The target is the bacterial protein ApaG. The binding site is a stretch of β-sheet together with neighboring loops and a short helix.

Target sequence: MHTTDSQPSARPDTPPDIEVIAVPTFLAQHSDVTQNRFVFAYSITLHNRGHEAARLLERHWIITHADGQTEVVRGPGVVGEQPLLEPGASYTYSSGAVIPTPVGTMHGDYLFVRANGERFTVPIPSFTLSIPRVLH

The starting design is an 81-residue minibinder: MEEKYKKLKKLLKKLAKKGYKIPESVKEEAKELGLPEPDNGSGLSIPSSEEGVDNLSKQELEAIYIIFEPFMKEIEKKLNE

Predicted starting complex, target first:
């Protein structure tokens, strides 16, 4: 029987083949505190450090507001694209989030597939959405 | 609301179908206002296909709408020239 882990996969500290870098920015000009509307952009860079190409299939986001409520976004692609990342390649995209609190967090994962059909997930490290100088 | 998202989706699909780059005048106006540029290079990314537009979530459409709304009429005008 052929398995997806032809070598031991019990290396918990091994960096993933796809590196995820998230950079959020508060968009004060689009936000409205009187309406509890806080708008953020976030830039995501995906970098394939592996030796095999992988195609992004789905995004999965968990957005948590400061009051503890969550929103889940799941669907095909990112910004309507399913990029193929060749070894060494990077892909950068930007999207937005609107939350009803001045602080929140985002985390999640991406689903990728290799040419041989193997699917794997890549975690998106948690990052904070916050307006400047908010202490609550 | 949902009607405003339908209008936005129609515009985004026109952009995707035409392979359209955002007009330079709209980019200049966004810069003067301190807004992200309404394209996929320096601000919010937009899909390159109609299917891609249909794959956007409501949360994502809301963000795009808020940022893109000031420019929608100018973009529509340029698309019809």
């Amino acid at each position: 029987m052929h398995t997806t882990d032809s070598q031991p996969s019990a290396r918990p500290d091994t960096p993933p083949d796809i590196e995820v870098i998230a950079v959020p920015t508060f968009l004060a000009q689009h936000s409205d505190v009187t309406q509890n509307r806080f708008v953020f952009a976030y830039s995501i860079t995906l970098h394939n450090r592996g030796h095999e190409a992988a195609r992004l299939l789905e995004r999965h986001w968990i957005i948590t507001h400061a009051d503890g409520q969550t929103e889940v976004v799941r669907g095909p692609g990112v910004v309507g694209e399913q990029p193929l990342l060749e070894p060494g390649a990077s892909y950068t995209y930007s999207s937005g989030a609107v939350i009803p609190t001045p602080v929140g967090t985002m985390h999640g994962d991406y689903l990728f597939v290799r040419a041989n059909g193997e699917r794997f997930t890549v975690p998106i490290p948690s990052f904070t959405l916050s307006i400047p100088r908010v202490l609550h | 609301m949902e009607e405003k998202y339908k209008k936005l989706k129609k515009l985004l699909k026109k952009l995707a179908k035409k392979g359209y780059k955002i007009p330079e005048s709209v980019k200049e106006e966004a810069k003067e206002l301190g807004l992200p540029e309404p394209d996929n290079g320096s601000g919010l990314s937009i899909p390159s296909s109609e299917e891609g537009v249909d794959n956007l979530s409501k949360q994502e459409l809301e963000a795009i709408y808020i940022i893109f709304e000031p420019f929608m009429k100018e973009i529509e005008k340029k698309l019809n020239e």

The binder meets the site mainly through its fourth helix and the loop-rich segment preceding it. Each trial makes substitutions in the parent, the best design up to that point, and is compared with it. All structures and outcomes described here are computational predictions, with no experimental test behind them.

In trial 1, L11I+I22E ranks about level with the parent. Binder positions 11, in the first helix, and 22, in a loop, make no persistent contact with the target before or after substitution. Their separation from the interface probably explains why even a new charge has little effect. The parent is retained.

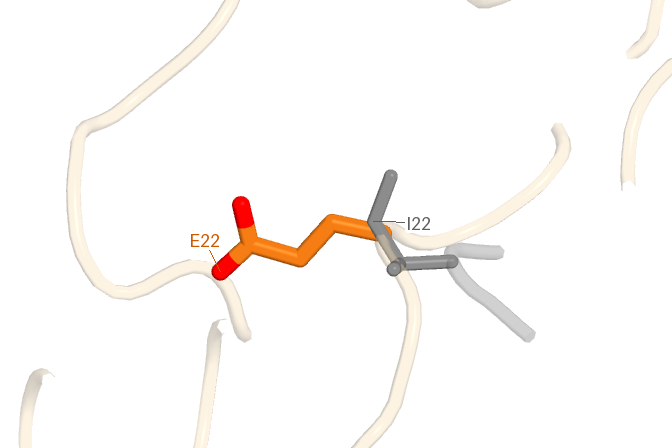
I22E, with no target residue near enough to draw; close-ups show the old side chain in gray, the new one in orange and target residues in blue. In every panel, a dashed line is a polar contact in that particular model; some don't hold up in repeat predictions, and the text doesn't count them.

I66L, in trial 2, is predicted to be tolerated. Ile66, in the binder's fourth helix, lies against target His30, Arg37, Val39 and Val98. Leucine keeps the last three contacts and meets His30 through a backbone hydrogen bond. An aliphatic side chain of the same size appears to serve equally well, and the parent is unchanged.

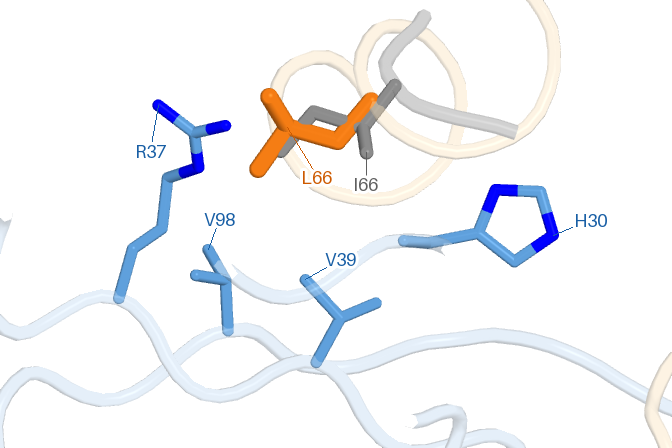
I66L beside target His30, Arg37, Val39 and Val98.

Trial 3, P47F+I66V, produces a large predicted loss. Binder Pro47 rests on Val79 and Gly80 in a target loop, whereas phenylalanine reaches only Val79, and neighboring binder Ser48 loses its backbone hydrogen bond to target Glu81. The shorter Val66 also gives up target Val98. Removing proline may loosen the binder loop, but this trial cannot separate the two effects.

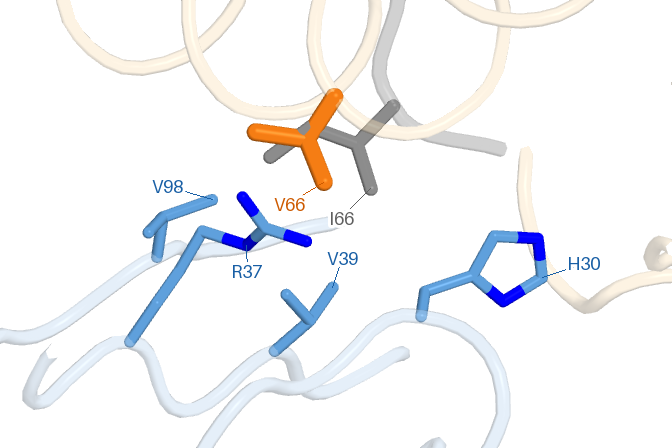
I66V with target His30, Arg37, Val39 and Val98.

In trial 4, E60N+I66W ranks far lower than the parent. The variant cannot be placed reliably on the target, so its contacts are unknown. Asparagine lacks the charge for the salt bridge between binder Glu60 and target Arg59, and tryptophan may be too bulky for the space Ile66 occupies. Either could account for the result.

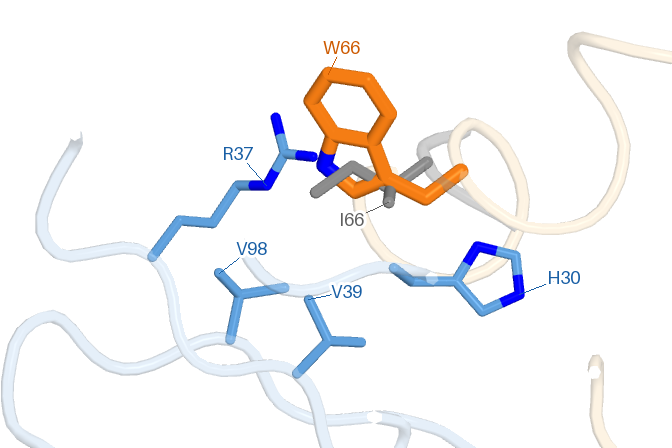
I66W superimposed on the parent's pose, near target His30, Arg37, Val39 and Val98.

E60D+A63F, in trial 5, is predicted to be advantageous. Both positions lie in the binder's fourth helix. Asp60 keeps the salt bridge to target Arg59 and adds a hydrogen bond to target Ser95. Ala63 touches only target Gly96, while Phe63 covers Ala41, Ser95 and Gly96, small residues that plausibly leave room for a ring to lie on the sheet.

The pose also shifts. Binder Leu33, Pro36 and Gln59 gain contacts with target His30, Ser43 and Glu71, respectively, while binder Leu35 and Leu44 disengage and Ser45 loses its backbone-to-backbone hydrogen bond with target Ser94. Neither substitution can be credited alone, and both are carried forward in the new parent.

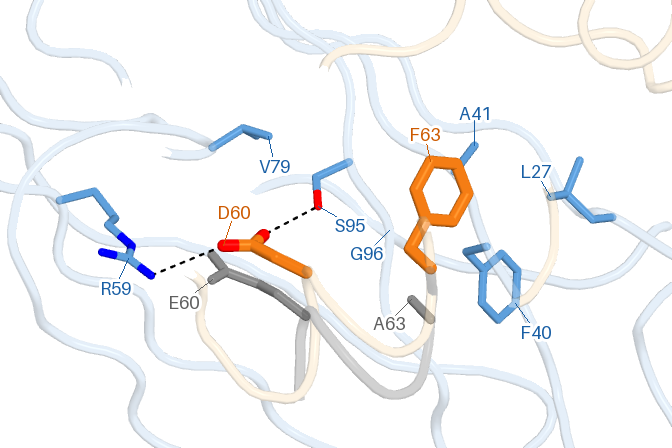
E60D+A63F among target residues including Ala41, Arg59, Ser95 and Gly96.

Trial 6, L56F+I66Q, is predicted to be severely damaging. Binder loop residue 56 contacts target Val79 as either leucine or phenylalanine. Gln66 stays against target Val39 and forms hydrogen bonds with His30 and Arg37, but the binder loses its links from Glu62 to Arg37, Asp60 to Ser95 and Pro47 to Val79. The new polar contacts may be displacing better ones, or the larger ring may crowd the target loop.

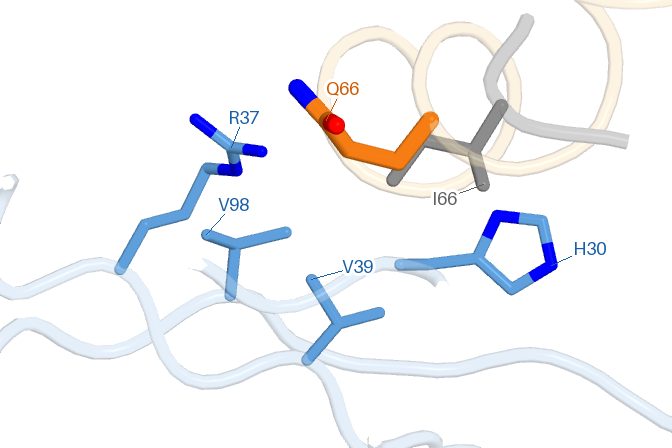
I66Q next to target His30, Arg37, Val39 and Val98.

With P47K, in trial 7, the binder is predicted to bind much more weakly. Lysine reaches target Glu81 but leaves Val79 and Gly80, and binder Ser45, Leu33 and Pro36 lose contacts as well. This single substitution isolates the importance of position 47. Since both replacements tried lose Gly80, the compact, rigid proline ring probably holds the two loops together in a way that neither larger side chain can.

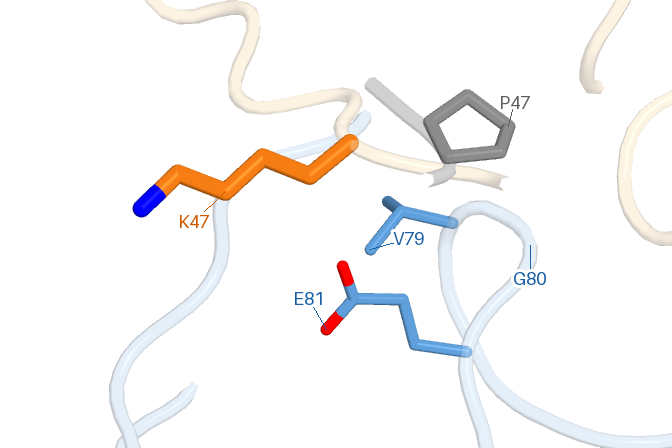
P47K alongside target Val79, Gly80 and Glu81.

In trial 8, D60Q+F63Q gives a large predicted loss. No dependable binding arrangement emerges. The substitutions remove both the charge that pairs with target Arg59 and the ring that covers target Ala41, Ser95 and Gly96. Both variants with a neutral amide at binder position 60 fare badly, consistent with a need for the salt bridge, although each carries a second substitution.

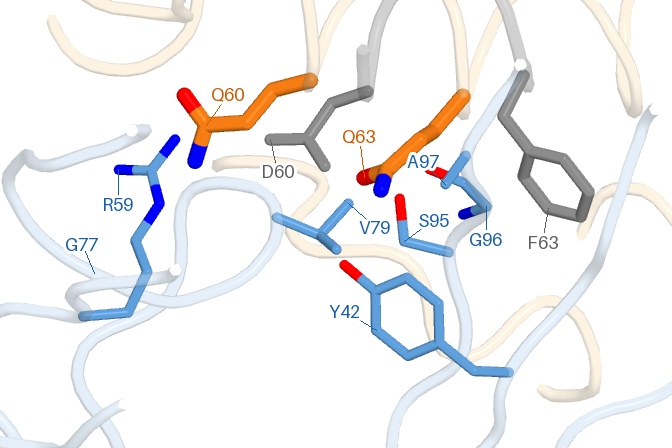
D60Q+F63Q overlaid on the parent's pose, with target residues including Arg59, Ser95 and Gly96.

N55Y, in trial 9, ranks higher than the parent. Asn55, in the binder's third helix, contacts only target Pro76. Tyrosine extends across Pro76, Gly80 and Gln82, and a backbone hydrogen bond links it to target Arg59. Binder Pro36 and Ser45 also gain target Thr92 and Tyr93, respectively, while Glu62 leaves Val98. The broad ring probably helps by covering loop surface that asparagine cannot reach. This variant becomes the parent.

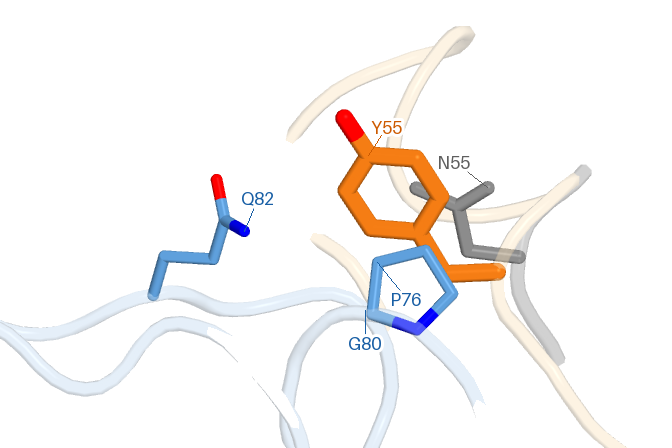
N55Y with target Pro76, Gly80 and Gln82.

Trial 10, L44I+S48K, is predicted to be damaging. Binder Leu44 has no persistent target contact in this parent, and isoleucine only grazes target Ser94. In the same binder loop, Ser48 hydrogen-bonds to target Glu81 through both backbone and side chain. Lysine keeps the backbone bond and lies against Glu81 without forming a salt bridge, so the opposite charge seems a poor exchange for the hydroxyl.

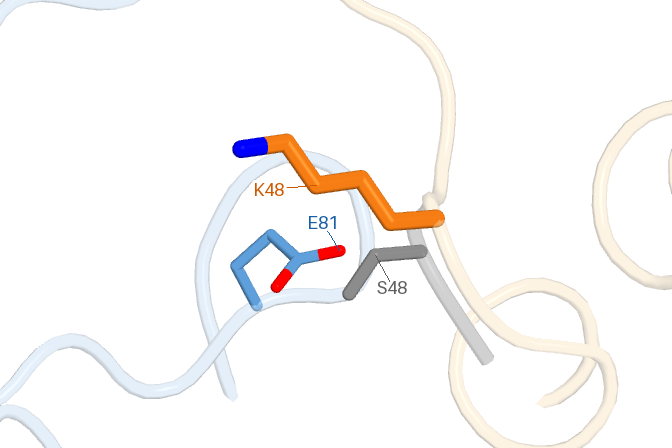
S48K beside target Glu81.

For E29P, in trial 11, the result is a predicted loss. Glu29, in the binder's second helix, hydrogen-bonds to target His30, whereas proline makes no lasting contact. Other contacts rearrange, including loss of the bond between binder Asp60 and target Ser95. The missing bond to His30 is a plausible cause, and proline may additionally distort the helix.

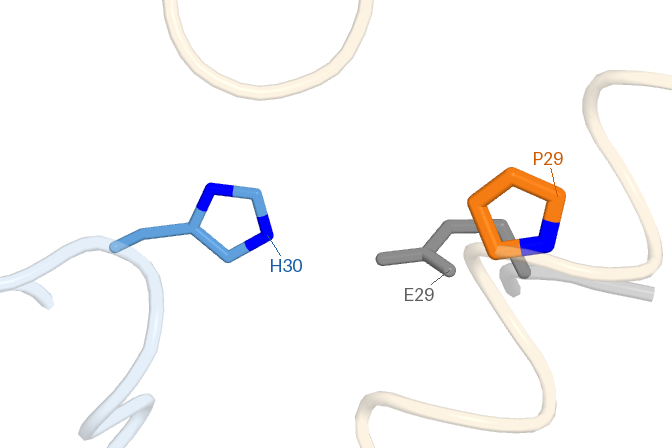
E29P near target His30.

In trial 12, Y55A+E62D is predicted to bind more weakly. Binder Ala55 retains the backbone hydrogen bond to target Arg59 but loses Pro76, Gly80 and Gln82. In the fourth helix, shortening Glu62 to aspartate breaks the salt bridge to target Arg37 and leaves only a glancing contact with Val98. Both side chains appear too short for their former partners, though their separate costs are unresolved.

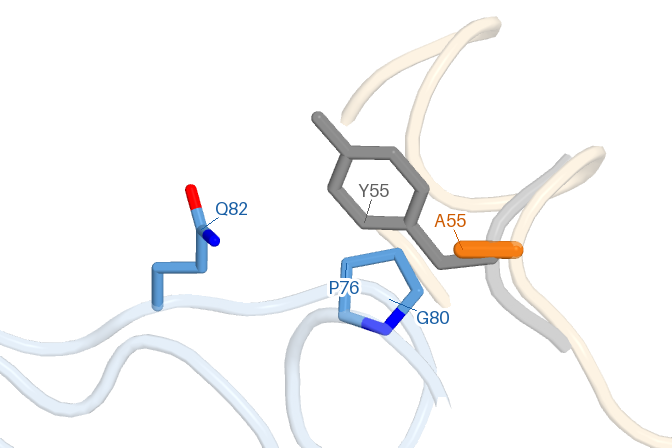
Y55A with target Pro76, Gly80 and Gln82.

I22V+L44I, in trial 13, is predicted to be neutral, and the parent is kept. Neither binder loop position engages the target persistently before or after these conservative substitutions. Because L44I is tolerated here, S48K is the likelier source of the loss in trial 10.

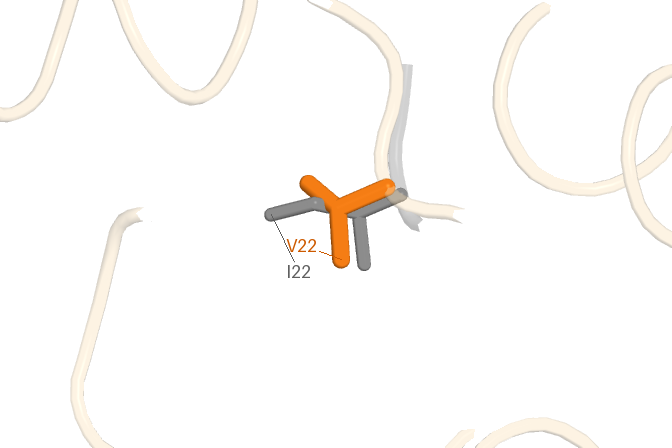
I22V, with no target residue within drawing range.

Trial 14, P36S+Q59L, ranks lower than the parent. Binder loop residue Pro36 lies against target Ser43 and Thr92, and serine keeps neither contact. Binder Gln59, in the fourth helix, hydrogen-bonds to target Glu71 and the backbone of Val98. Leucine cannot make these bonds and instead touches target Val73. That nonpolar contact appears insufficient to offset the combined losses.

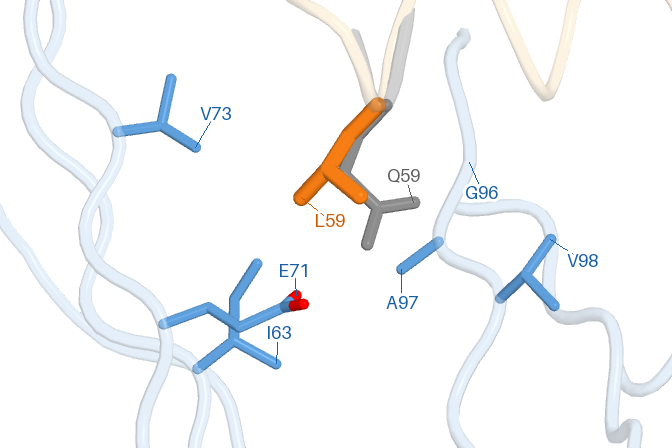
Q59L among target residues including Glu71, Val73 and Val98.

I66V alone, in trial 15, is predicted to be tolerated and does not replace the parent. Valine keeps target His30 but loses Val39, while binder Glu62 regains Val98. Position 66 thus seems to accept a smaller aliphatic residue. This points to P47F as the main liability in trial 3, with the caveat that the parent and pose differ.

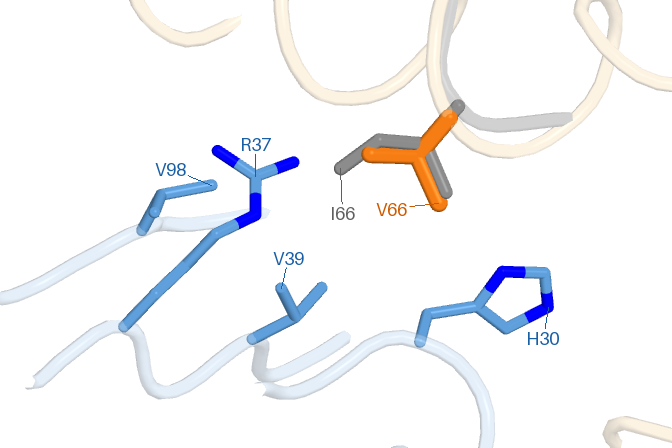
I66V near target His30, Arg37, Val39 and Val98.

In trial 16, E29D is predicted to be damaging. Aspartate preserves the charge of binder Glu29 but loses the hydrogen bond to target His30. Binder Leu33, Pro36 and Asp60 also lose target Leu27, Thr92 and Ser95, respectively, although Phe63 gains contacts. Both aspartate and proline lose His30 and rank lower, suggesting that this position needs glutamate's reach as well as its polarity.

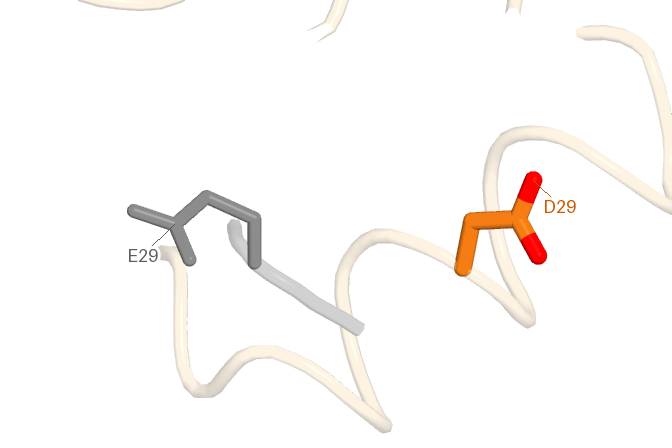
E29D, with the parent binder superimposed on the new pose and no target residue close enough to draw.

The best design overall is that of trial 9, which carries N55Y+E60D+A63F. It ranks far higher than the starting design, and its interface is predicted with confidence.

Final sequence: MEEKYKKLKKLLKKLAKKGYKIPESVKEEAKELGLPEPDNGSGLSIPSSEEGVDYLSKQDLEFIYIIFEPFMKEIEKKLNE

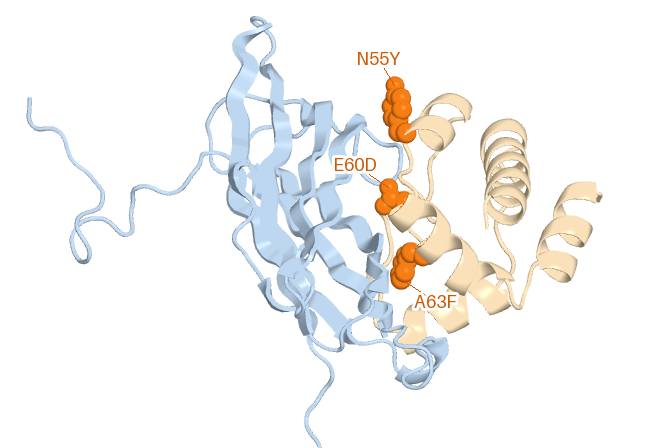
The final complex, with the target in pale blue, the binder in pale orange and the side chains that differ from the starting design as orange spheres.

For this target, the predictions favor aromatic side chains over two surfaces: binder Tyr55 across target Pro76, Gly80 and Gln82, and binder Phe63 on target Ala41, Ser95 and Gly96. They favor an acidic residue at binder position 60 facing target Arg59, although positions 60 and 63 are never varied alone. Along the target loop from Val79 to Glu81, the preferred binder residues are the rigid Pro47 and the small, hydrogen-bonding Ser48, supported by Ser45 and Leu56 against Val79.

Longer polar side chains appear to suit the surrounding contacts, with binder Glu29 reaching target His30, Glu62 reaching Arg37, and Gln59 reaching Glu71 and the Val98 backbone. Binder Pro36 adds contact with target Ser43 and Thr92. The evidence for positions 36, 59 and 62 comes only from paired substitutions. Binder position 66 accepts isoleucine, leucine or valine in the backgrounds tried, and positions 11, 22 and 44 tolerate their substitutions without benefit.

The predictions argue against replacing binder Pro47, shortening Glu29 or placing lysine opposite target Glu81 in the expectation of a salt bridge. Less directly, they also disfavor neutralizing position 60, removing either aromatic ring, or putting tryptophan or glutamine at position 66.